Biochemist: Which surface of the target does the binder cover?

Structural biologist: The target is a glutaredoxin domain-containing protein from Spizellomycetales, and the binder, a nanobody, covers a patch formed by two helices and a neighbouring loop and strand. The structures are computed, and every verdict on binding is likewise a prediction from the modelled interface, not a measurement.

Biochemist: Here is the target sequence: MAKPDNVVCEDGVCHIDFSKNKKAAASSSSQSDVSKQVEDAIAKHKVLIYSKTYCPYCDKAKALLKSKNVNYEIIELDTVKDGEKMHAHLKELSGQTTVPNIYINGKHIGGCSDLIELDQSGELDKLLQ

And the starting nanobody: EVQLVESGGGLVQPGGSLRLSCAASGRYSSILTMGWFRQAPGKGRELVASILTMGTRTYYPDSVEGRFTISRDNAKRMVYLQMNSLRAEDTAVYYCAAGTSIRPDAPWDYWGQGTQVTVSS

What touches what?

Structural biologist: Numbering runs sequentially along each chain, with no antibody scheme. In the binder's CDR2, L52, T56 and R57 gather around the target's E39, while M54 lies against its E92 and L93. In CDR3, S101, I102 and R103 meet the helix carrying the target's E39 to A43 and the stretch from N105 to K107. Each trial alters the baseline, meaning the best design so far.

Biochemist: Take S29K, in CDR1. Suppose I say it would impair recognition of the target. True?

Structural biologist: Not true; recognition is predicted to improve. Neither serine nor lysine makes a steady target contact here, so the contacts don't explain the gain. S29K joins the baseline.

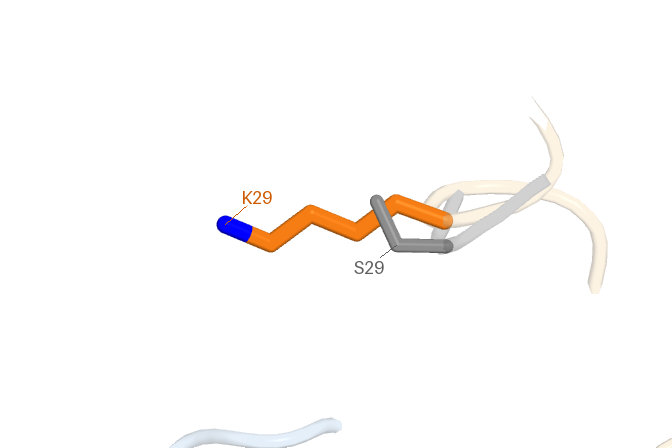
The binder's S29K, with no target residue near enough to draw; close-ups show the old side chain in gray, the new in orange and target residues in blue. Each close-up shows one of several predicted models, with close polar atoms joined by dashes; some don't hold up in repeat predictions, and the text doesn't count them.

Biochemist: Might the S101Y variant, in CDR3, be expected to bind more poorly?

Structural biologist: Yes, far poorer binding is expected. Serine hydrogen-bonds to the backbone of the target's N105 and rests against K107. With tyrosine there is no reliable pose, so I can't say what the ring does in this design. The serine stays.

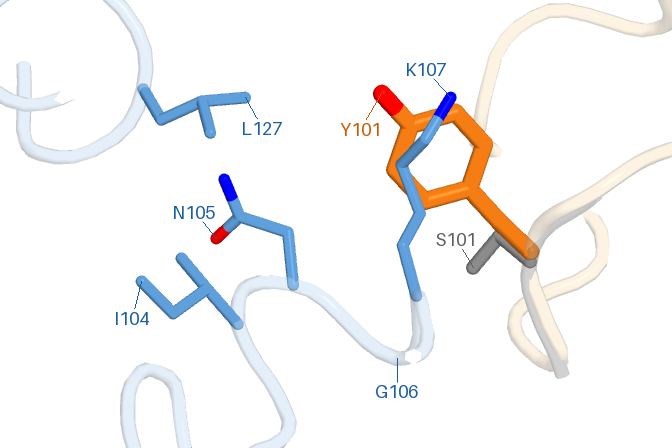
S101Y laid onto the earlier design's pose, beside the target's N105, G106 and K107.

Biochemist: If we swap in T56S, in CDR2, does the binder hold on any differently?

Structural biologist: Yes, it is predicted to lose much of its hold. Threonine hydrogen-bonds to the target's E39 through both backbone and side chain, whereas the serine variant has no dependable placement. Serine retains the hydroxyl, so I infer that threonine's methyl group helps orient it or shape the loop. We keep threonine.

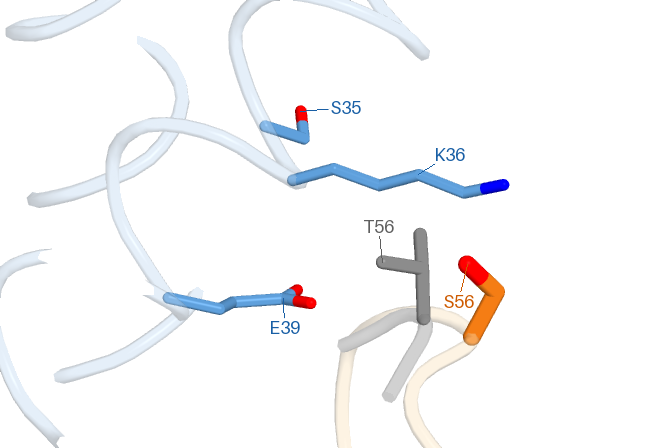
T56S with the target's S35, K36 and E39.

Biochemist: Also in CDR2, would it be true to say M54A impairs recognition?

Structural biologist: No, the prediction is better recognition. In this baseline, methionine only grazes the target's H89, E92 and L93, while alanine packs against E92 and L93. Nearby, the binder's T56 and R57 lose backbone hydrogen bonds to the target's E39, but R57 gains a salt bridge to it, despite also approaching the positively charged K36. A shorter side chain may let the loop settle differently against the helices. M54A is carried forward.

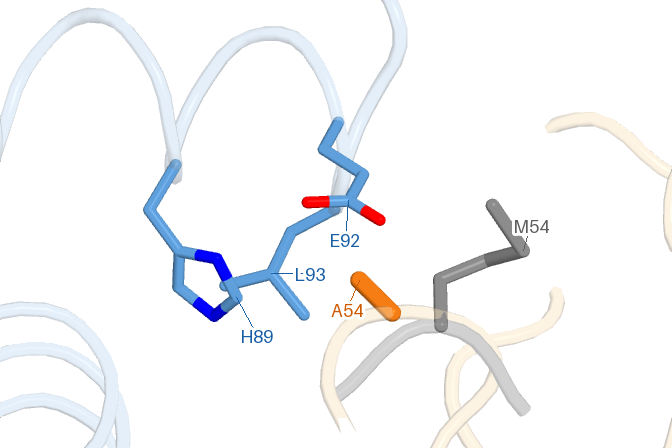
M54A with the target's H89, E92 and L93.

Biochemist: Should we expect L32I, in CDR1, to bind more poorly?

Structural biologist: Yes, much weaker binding is predicted. Both leucine and isoleucine pack against the target's L93, so the contacts don't account for it. Isoleucine branches closer to the backbone and may fit the loop less comfortably, but that is conjecture. Leucine remains.

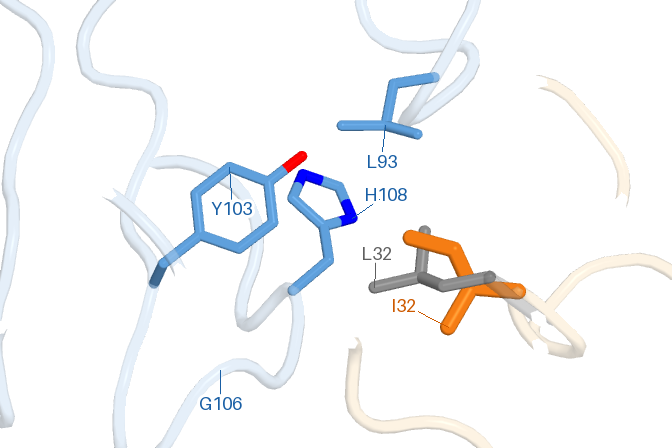
L32I with the target's L93, Y103, G106 and H108.

Biochemist: Does swapping in I102V, in CDR3, change the hold?

Structural biologist: Yes, the modelled hold drops sharply. Isoleucine packs against the target's E39, I42, A43 and G106, and forms a backbone-to-backbone hydrogen bond with G106. Valine preserves all of that except the packing on E39. It is just one carbon smaller, which suggests this hollow between helix and loop needs to be fully filled. The baseline keeps isoleucine.

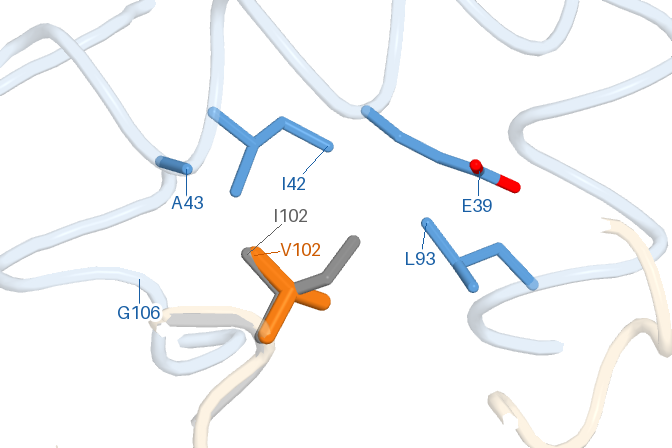
I102V with the target's E39, I42, A43 and G106.

Biochemist: Say I claim that S101H impairs recognition. Is that true?

Structural biologist: True, and severely, according to the prediction. Serine has its hydrogen bond to the target's N105 backbone and its contact with K107, but the histidine variant yields no trustworthy pose. That leaves no new contacts from which to read a cause, and histidine is not adopted.

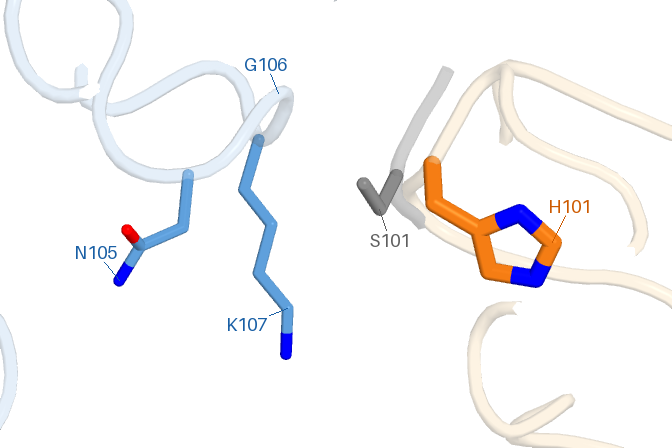
S101H laid onto the earlier design's pose, near the target's N105, G106 and K107.

Biochemist: Might T53N, in CDR2, be expected to weaken binding?

Structural biologist: No, it should bind better in the model. Threonine and asparagine both just brush the target's L93. The difference appears at the binder's R57, which gains a hydrogen bond to the backbone of the target's K36 and is no longer close to that lysine's like charge. The benefit is probably indirect, with asparagine adjusting the loop that presents the arginine. T53N enters the baseline.

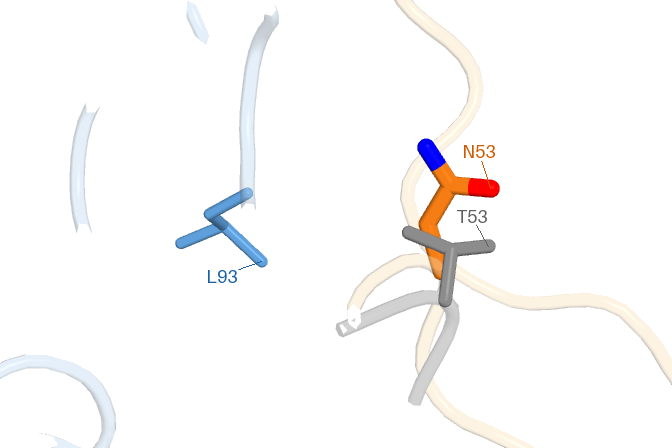
T53N beside the target's L93.

Biochemist: If we put in I102D, does the binder hold on differently?

Structural biologist: Yes, a large loss of hold is predicted. Isoleucine fills the space between the target's helix and G106, while aspartate gives no credible pose. A short, charged side chain would be costly to bury against the target's I42 and A43, and could be repelled by E39. It is discarded.

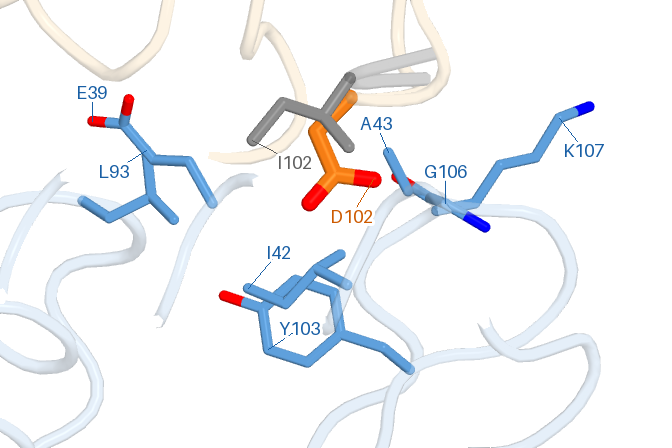
I102D laid onto the earlier design's pose, among the target's E39, I42, A43 and G106.

Biochemist: Here is another statement: A54S would impair recognition. True?

Structural biologist: Not true; predicted recognition stays about level. Serine keeps alanine's packing on the target's L93 and adds a hydrogen bond to E39. A new hydrogen bond need not be a net gain, since both partners give up contacts with water to form it. Either small residue seems acceptable, and alanine stays.

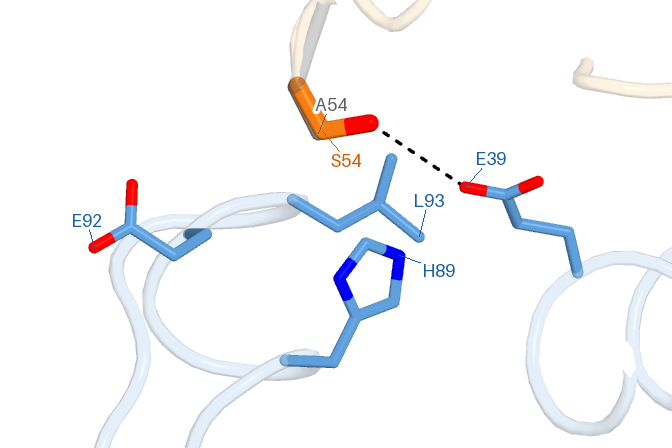
A54S with the target's E39, H89, E92 and L93.

Biochemist: Would you expect poorer binding from R103Y, in CDR3?

Structural biologist: No, binding is expected to be similar. Both residues hydrogen-bond to the backbone of the target's A43 and pack against it, with tyrosine leaning on G106 instead of N105. The binder's K29 gains a salt bridge to the target's D114, and the binder's L32 gains packing on the target's S94 and Y103. Meanwhile the binder's S101 loses its contacts with N105 and K107. These changes seem to cancel, so arginine is retained.

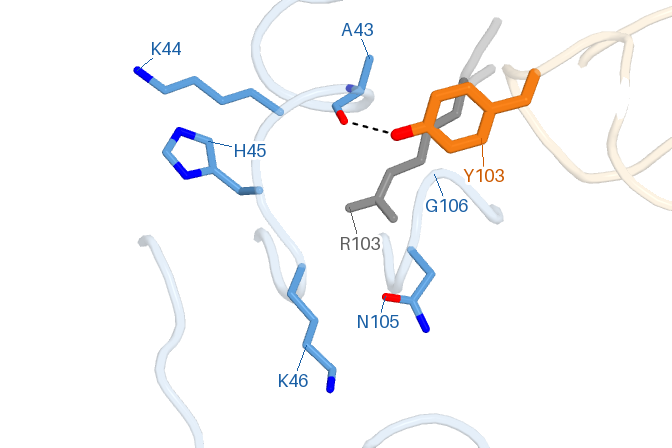
R103Y with the target's A43, N105 and G106.

Biochemist: If we swap S101Y into the present baseline, is the hold any different?

Structural biologist: Yes, it is predicted to hold on far better. Tyrosine gives up serine's hydrogen bond and packs against the target's N105 and K107, where a flat ring can suit the lysine's long hydrocarbon stem. CDR1 engages too: the binder's K29 forms a salt bridge with the target's D114, and S30 hydrogen-bonds to and packs on the target's H108. The binder's R103 lets go of A43 and stops packing on N105.

This same substitution fares very badly in the earlier design, which lacks T53N and M54A. I infer that the altered CDR2 permits a seating that accommodates the ring, though neither change can be singled out. S101Y is now part of the baseline.

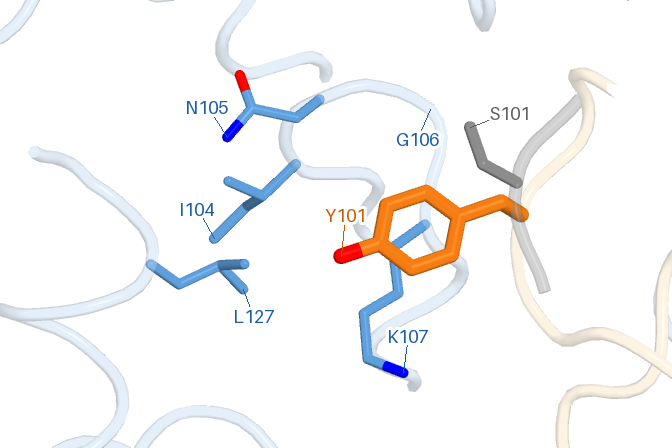
S101Y with the target's N105, G106 and K107.

Biochemist: Is it true that Y28L, in CDR1, would impair recognition?

Structural biologist: No, computed recognition is roughly unchanged. Tyrosine only skims the target's S94, and leucine has no lasting contact. Elsewhere the binder's R57 gains packing on the target's E39, and I102 loses packing on G106. Position 28 looks peripheral, and we leave it as tyrosine.

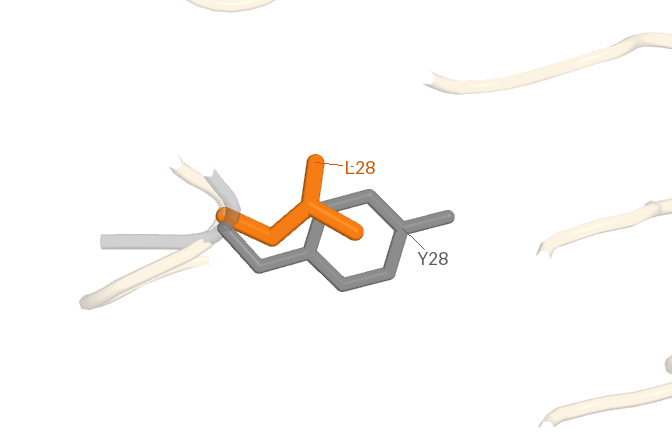
Y28L, with no target residue close enough to be drawn.

Biochemist: Might I102A be expected to bind more poorly?

Structural biologist: Yes, far more poorly, by prediction. A lone methyl group can hardly replace isoleucine's packing on the target's E39, I42, A43 and G106, and no convincing pose emerges. Along with valine and aspartate, this points to a need for enough hydrophobic bulk. Isoleucine stays.

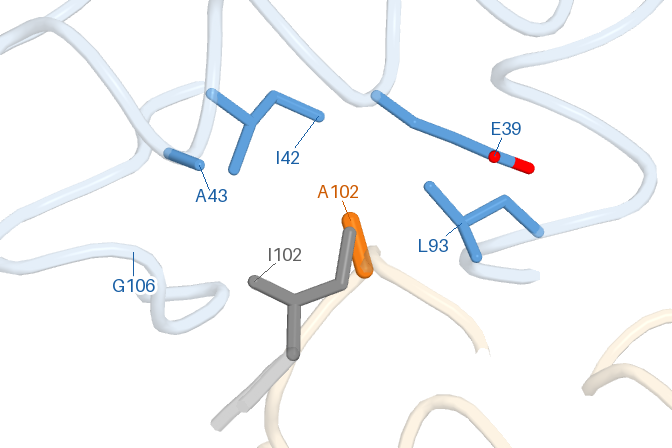
I102A with the target's E39, I42, A43 and G106.

Biochemist: And with R57Y swapped into CDR2, does the hold change?

Structural biologist: Yes, the binder is predicted to lose hold. In this baseline arginine forms salt bridges with the target's E39 and D40 and hydrogen-bonds to the K36 backbone, although it again lies near that lysine's charge. With tyrosine the pose shifts, and the new residue hydrogen-bonds to the target's N6 and packs against N6, I16 and F18. Removing the positive charge probably loosens the attachment to the acidic helix, and the new contacts don't seem to compensate. We keep arginine.

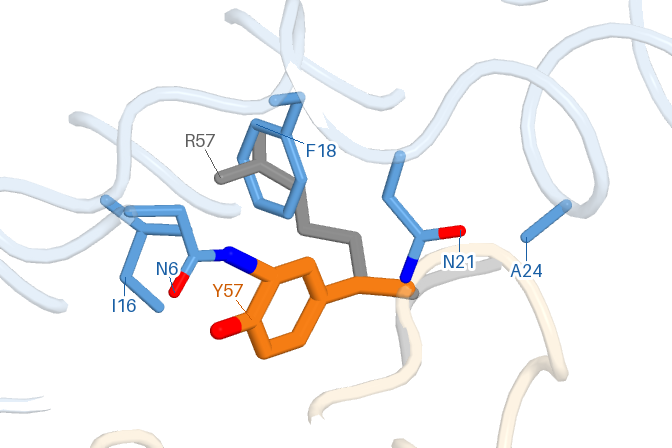
R57Y with the old binder laid onto the new pose, near the target's N6, I16 and F18.

Biochemist: Which design comes out best overall?

Structural biologist: The one carrying S29K/T53N/M54A/S101Y. It is predicted to bind far better than the starting nanobody, with a confidently modelled interface.

Its sequence is: EVQLVESGGGLVQPGGSLRLSCAASGRYKSILTMGWFRQAPGKGRELVASILNAGTRTYYPDSVEGRFTISRDNAKRMVYLQMNSLRAEDTAVYYCAAGTYIRPDAPWDYWGQGTQVTVSS

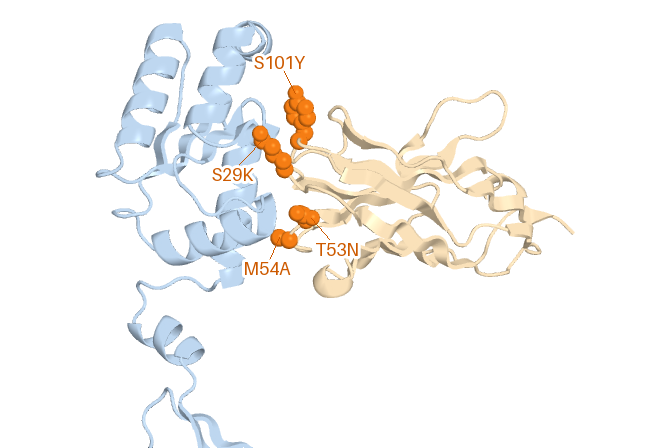
The whole final complex, with the target pale blue, the binder pale orange and the side chains that differ from the start as orange spheres.

Biochemist: So what does this target want from a binder?

Structural biologist: The predictions favor isoleucine at binder position 102, filling the hollow by the target's E39, I42, A43 and G106. They favor threonine at 56 to hydrogen-bond with E39, and arginine at 57 to pair with E39 and D40. Around the target's L93, they favor leucine at 32, asparagine at 53 and a small residue at 54.

With that CDR2 in place, tyrosine at 101 suits the target's N105 and K107, while the binder's K29 and S30 reach D114 and H108, and its T100 hydrogen-bonds to K107 and H108. Positions 28 and 103 each tolerate the one alternative tried.

The predictions argue against shrinking or charging position 102, replacing the arginine at 57 with tyrosine, and assuming that conservative changes such as T56S or L32I are harmless. They also caution against judging a ring at 101 apart from the rest of the binder.